# Antibody Fv design against an Actinomycetes response regulator receiver domain-containing protein

Target sequence: MTLRILLADDQELVRTGLRTLCEREGDSTVIAEAADGHQAVALARAHRPEVVLMDLRLPGMDGITATRRILAEARDAIAPADS

Starting Fv, with each chain numbered sequentially: VH: QVQLQQSGADLVRPGASVKLSCTASGFSITDDYMHWVKQRPEQGLEWIGRILLRRGEIKYAPKFQDKATLTADTSSNTAYLQLSSLTSEDTAVYYCGRDSVFDSWGQGTTLTVSS VL: DIVMTQSQKLMSTSVGDRVSITCKASQIVIDLVAWYQQKPGQSPKPLIYLADIRYTGVPDRFTGSGSGTDFTLTINNVQSDDLADYFCLQSLKLPYTFGAGTKLELK

All structures described here, and all gains, losses and ties in affinity, are computational estimates rather than measurements.

## Heavy-chain loops at target D10 and P59

The predicted affinity of the heavy L52Y mutant comes out ahead of the starting design. Leucine at this CDR-H2 position packs only against target P59. Tyrosine keeps that contact and also reaches target D10, packing against it and forming a hydrogen bond. Nearby, heavy Y33 gains packing with target D36, and heavy R55 with D10. Tyrosine probably suits the site because its ring can lie against the proline while its hydroxyl meets the carboxylate. This mutant becomes the incumbent.

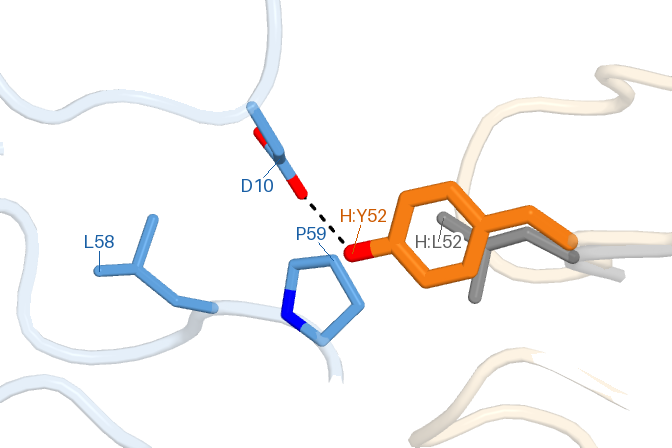
Heavy L52Y beside target D10, L58 and P59, with the old side chain in gray, the new one in orange and target residues in blue. Each close-up shows one of several predicted models, with close polar atoms joined by dashes; a bond that most other predictions lack is treated as absent in the text.

There is reason to expect that heavy D32H + Y33K + R54F makes binding far weaker. In the incumbent, heavy D32 and Y33 of CDR-H1 both lie against target P59, with D32 hydrogen-bonded to the G60 backbone and Y33 touching D36. Heavy R54 in CDR-H2 forms a salt bridge with target D10. The mutant cannot be placed reliably on the target, so its contacts are unknown. Phenylalanine cannot form that salt bridge, but any of the three mutations could be responsible. The incumbent stays.

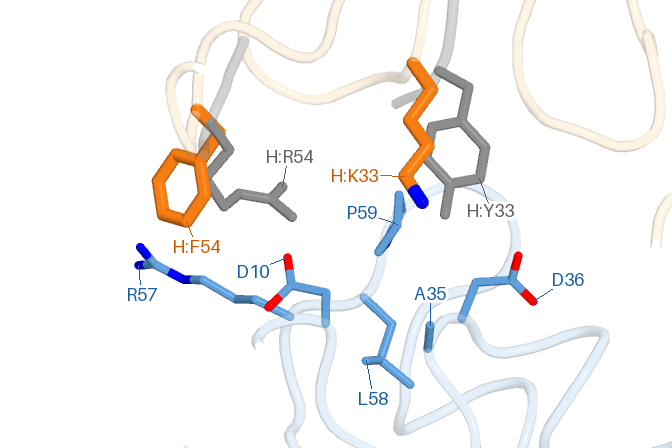
Heavy R54F and Y33K with target D10, A35, D36, R57, L58 and P59.

## Light-chain loops along the target helix

As for light L32Y, the Fv is predicted to bind far worse, and the mutation is dropped. This CDR-L1 leucine sits against H38, Q39 and A42 on the target helix. With tyrosine, no dependable complex emerges. A plausible reading is that the space fits a leucine and cannot take a longer, rigid ring.

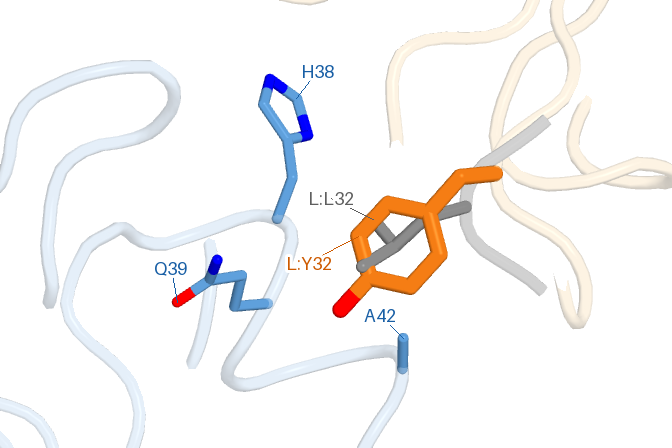
Light L32Y with target H38, Q39 and A42.

With heavy L53I + D99S and light D31Q, modelled affinity rises. In CDR-L1, light Q31 trades the aspartate's salt bridge with target R45 for a hydrogen bond and packing, which its longer, neutral side chain can supply together. In CDR-H3, heavy D99 packs against target G60, whereas serine only grazes G60 and H38. Heavy position 53 has no stable target contact with either residue. The gain cannot be assigned to one mutation, and all three enter the incumbent.

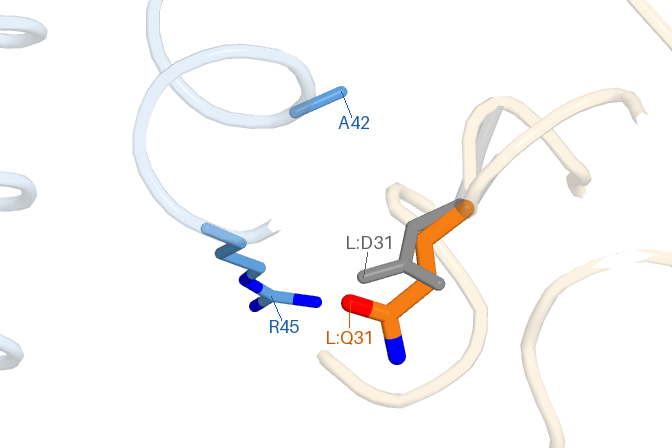
Light D31Q with target A42 and R45.

Heavy R54I + light L50G is predicted to be strongly affinity-reducing. Light L50 in CDR-L2 covers target H38, V41 and A42, and its backbone hydrogen-bonds to R45. Glycine leaves only a glancing contact with R45. Light Q31 also loses its packing on R45, and heavy S100 its hydrogen bond to target H38. Heavy I54 packs against target R57 and removes a close pairing of positive charges. Uncovering the helix seems the likelier cause, though the mutations are not separated. Neither is kept.

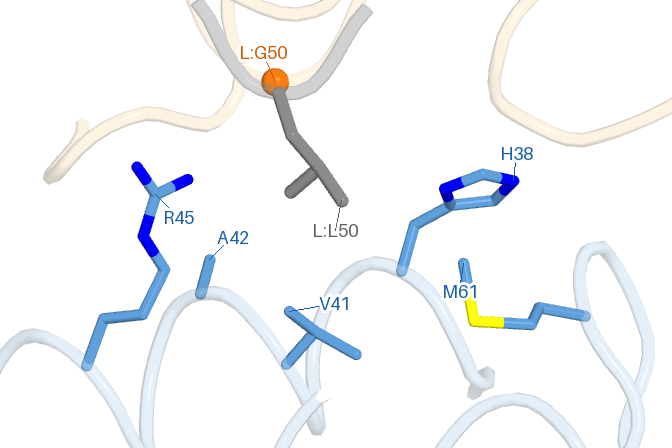
Light L50G with target H38, V41, A42, R45 and M61.

## CDR-H3 and the edges of the interface

For heavy V101I, the predicted outcome is essentially no change in affinity. Both valine and isoleucine pack against target H38 from CDR-H3. The extra carbon appears to be tolerated without finding a new partner, and the incumbent retains valine.

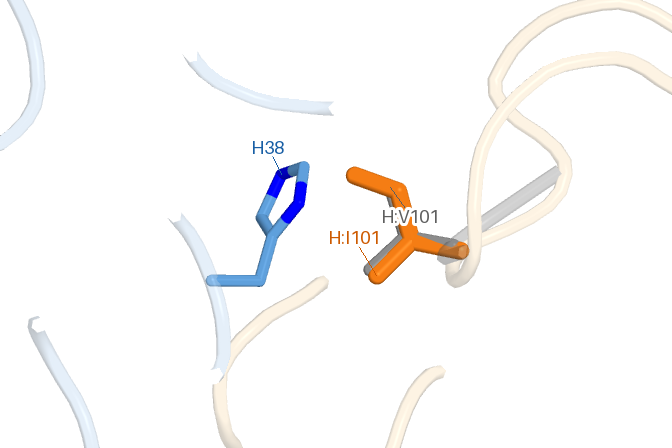
Heavy V101I with target H38.

Set against the incumbent, heavy S99T with light I30T + Y49K comes out behind in computed affinity. Light I30 in CDR-L1 packs against target A42 and L43, while threonine touches A46 instead. Light Y49, a framework residue, lies against target H38, while lysine only brushes H38 and M61. Heavy T99 packs against target G60 and heavy R54 gains a hydrogen bond to the R57 backbone, but heavy S100 loses its bond to H38. Poorer coverage of the helix may outweigh the gains, and the mutant is set aside.

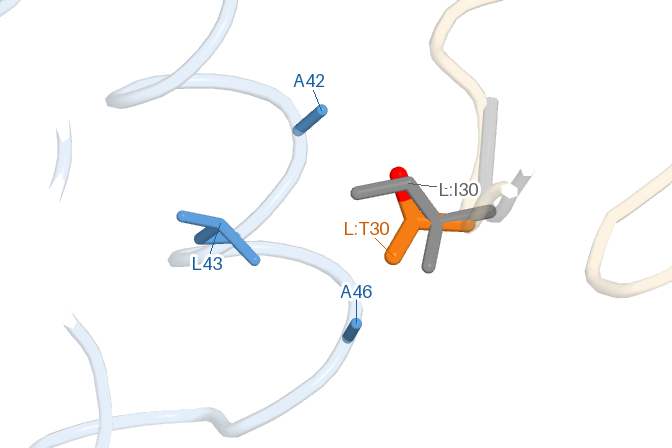
Light I30T with target A42, L43 and A46.

Heavy D32N + light Q31E is expected to make binding weaker. Heavy N32 preserves the aspartate's packing on target P59 and its hydrogen bond to the G60 backbone. Light E31 still packs against target R45, but loses the hydrogen bond and forms no salt bridge in return. That may contribute, although an effect of removing the charge at heavy 32 cannot be excluded. The incumbent is unchanged.

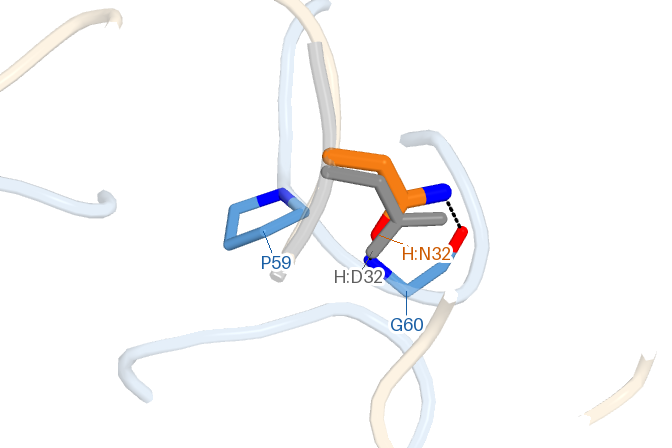
Heavy D32N with target P59 and G60.

With light I30F + I53W, the Fv ends up binding worse in the prediction. Light F30 keeps target L43 but exchanges A42 for A46. Light W53 in CDR-L2 packs against target R69, as isoleucine does, and the backbone of light L92 gains a hydrogen bond to target Q39. The contacts do not clearly explain the decline, though both substitutions at light 30 give up A42. Both isoleucines stay.

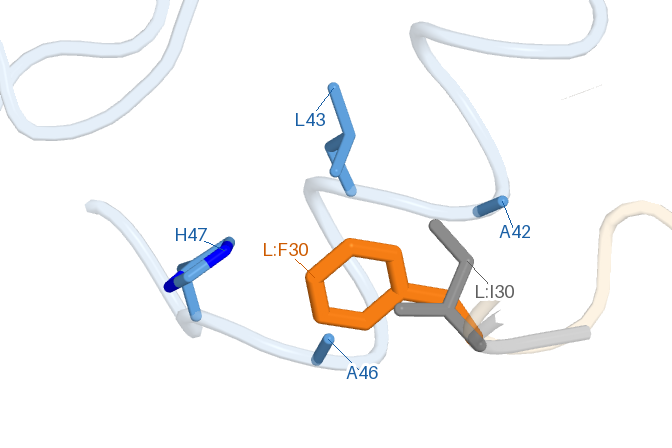
Light I30F with target A42, L43, A46 and H47.

When heavy R54K + V101L and light L50V are introduced, predicted affinity falls sharply. The mutant has no trustworthy binding mode to inspect. Each mutation looks conservative, yet heavy V101 and light L50 both pack against target H38, so altering their branching together could spoil the fit. Lysine at heavy 54 keeps the charge but has less reach than arginine. The cause remains unresolved, and none is adopted.

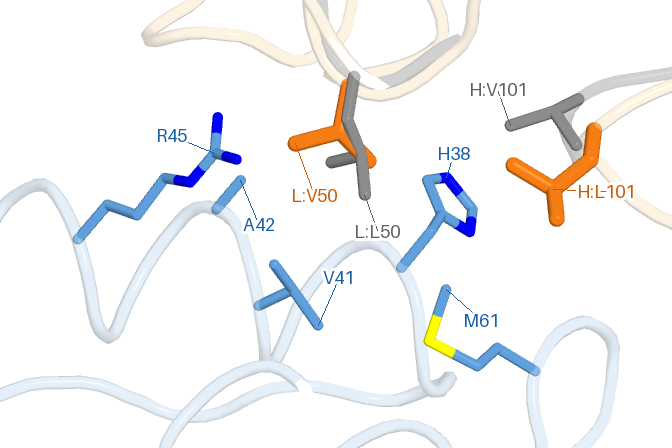
Light L50V and heavy V101L with target H38, V41, A42, R45 and M61.

Heavy F102I + light L92Y is computed to be affinity-enhancing. Heavy 102 in CDR-H3 makes no persistent target contact before or after. In CDR-L3, light L92 grazes target Q39, and tyrosine grazes both Q39 and L43. The clearer change is at heavy S100, which now packs against target D36 and hydrogen-bonds to it. An indirect adjustment of CDR-H3 could explain the gain, but neither mutation is tested alone. The pair joins the incumbent.

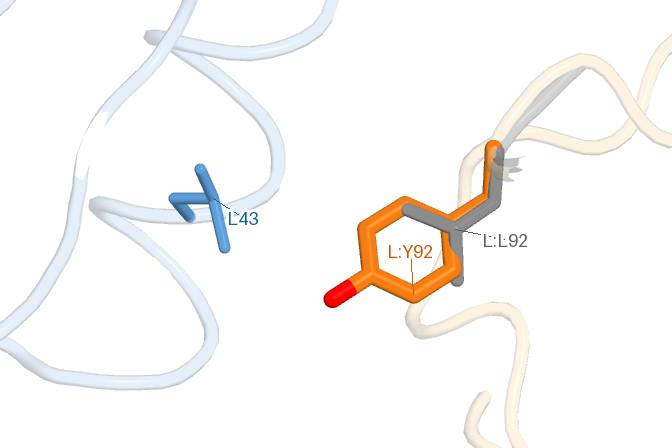
Light L92Y with target L43.

## The residues around target H38 and P59

For light L32Y + L50I + D52F, the prediction is a large loss of affinity, and the incumbent stands. Light L32 and L50 share target H38 and A42, while light D52 in CDR-L2 forms a salt bridge with R45 that phenylalanine cannot make. The mutant's placement is too uncertain to assign contacts. Because L32Y has a similar effect alone, this result says little about the other two mutations.

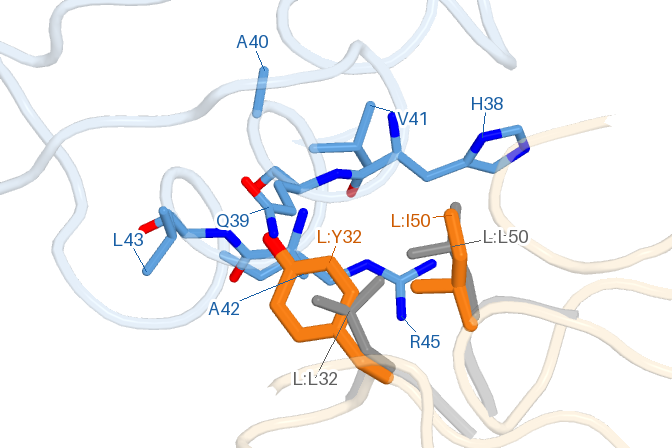
Light L50I and L32Y, laid onto the earlier design's pose, with target H38, Q39, A40, V41, A42, L43 and R45.

The modelled affinity of heavy D32T + Y52F with light L50I comes out far behind the incumbent's. Heavy F52 still packs against target D10 and P59 but lacks the hydroxyl that bonds to D10. Heavy T32 retains the hydrogen bond to the target G60 backbone and loses P59. Light I50 keeps the leucine's contacts, although light Q31 no longer packs against target R45. The result fits a role for the tyrosine hydroxyl without isolating it. The mutant is not carried forward.

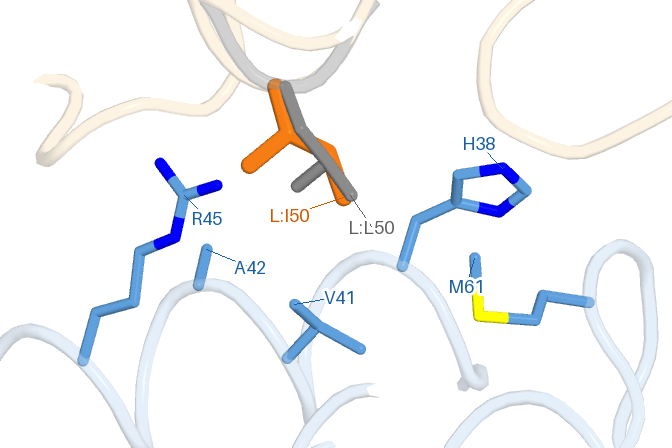
Light L50I with target H38, V41, A42, R45 and M61.

There is reason to expect much weaker binding from heavy S100T + V101L. Serine at heavy 100 hydrogen-bonds to both target D36 and H38. Threonine keeps the H38 bond and D36 packing and adds contact with P59, but loses the D36 bond. Heavy L101 still packs against target H38, while heavy Y33 loses contact with D36. Added bulk in CDR-H3 may disturb the arrangement around D36, and the incumbent keeps both original residues.

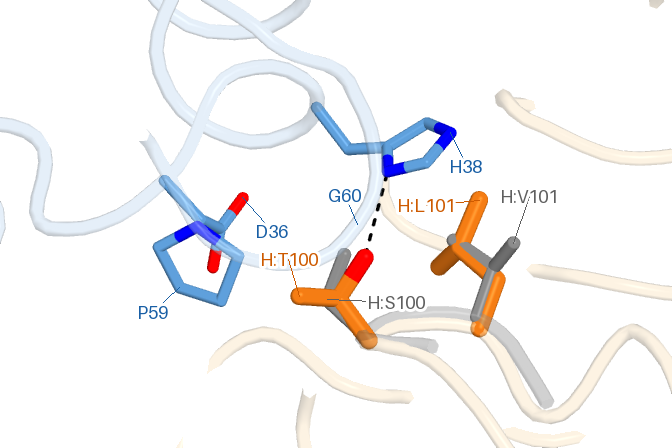
Heavy S100T and V101L with target D36, H38, P59 and G60.

As for heavy Y33S + light Y49W, the Fv is predicted to bind far worse. Light W49 extends beyond target H38 to M61 and R69. Heavy S33, however, loses target D36 and scarcely reaches P59. Heavy D32 shifts its packing from P59 to G60, and heavy S100 loses its D36 packing and H38 hydrogen bond. New contacts appear between the heavy D31 and target G60 backbones, and between light L50 and target R45, but apparently do not compensate. Either the missing tyrosine ring or the larger tryptophan could drive the rearrangement. The incumbent stays.

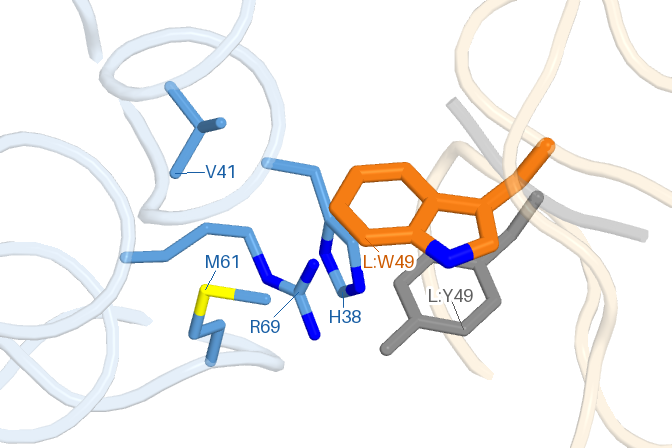
Light Y49W with target H38, V41, M61 and R69.

## The resulting interface

The best design carries heavy L52Y + L53I + D99S + F102I and light D31Q + L92Y. Its predicted binding is far better than that of the starting Fv, and its interface is modelled with confidence.

Final sequence: VH: QVQLQQSGADLVRPGASVKLSCTASGFSITDDYMHWVKQRPEQGLEWIGRIYIRRGEIKYAPKFQDKATLTADTSSNTAYLQLSSLTSEDTAVYYCGRSSVIDSWGQGTTLTVSS VL: DIVMTQSQKLMSTSVGDRVSITCKASQIVIQLVAWYQQKPGQSPKPLIYLADIRYTGVPDRFTGSGSGTDFTLTINNVQSDDLADYFCLQSYKLPYTFGAGTKLELK

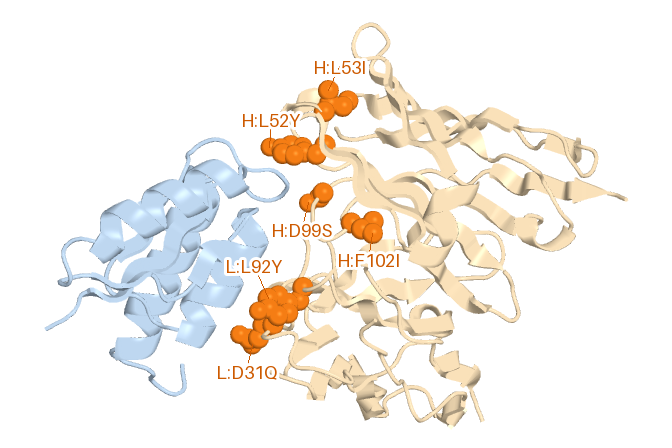
The whole final complex, with the target in pale blue, the Fv in pale orange and side chains that differ from the start as orange spheres.

On the target's loops, the predictions favor tyrosine at heavy 52, packing on P59 and hydrogen-bonding to D10. This is the only gain traced to a single mutation. Heavy R54 and R55 form salt bridges with target D10, heavy D32 bonds to the G60 backbone, and the ring of heavy Y33 spans D36 and P59. A small hydroxyl side chain at heavy 100 links target D36 and H38.

On the helix, the predictions favor medium-sized aliphatic side chains: light I30, L32 and L50 around target A42, and valine or isoleucine at heavy 101 against H38. Light Y49 also covers H38, and light I53 meets target R69. Target R45 is served by a neutral amide at light 31, a carboxylate at light 52 and the backbone of light 50.

The clearest thing to avoid is tyrosine at light 32. Every mutant that replaces light I30, Y49 or L50, heavy D32, Y33, R54 or S100, or puts leucine at heavy 101, is also predicted to bind worse. Those mutations all come in combinations, so they are grounds for caution rather than individual verdicts. Overall, the predictions favor preserving the fit around target H38 and A42 and the hydrogen bonds to D10 and D36 over adding bulk to reach more of the surface.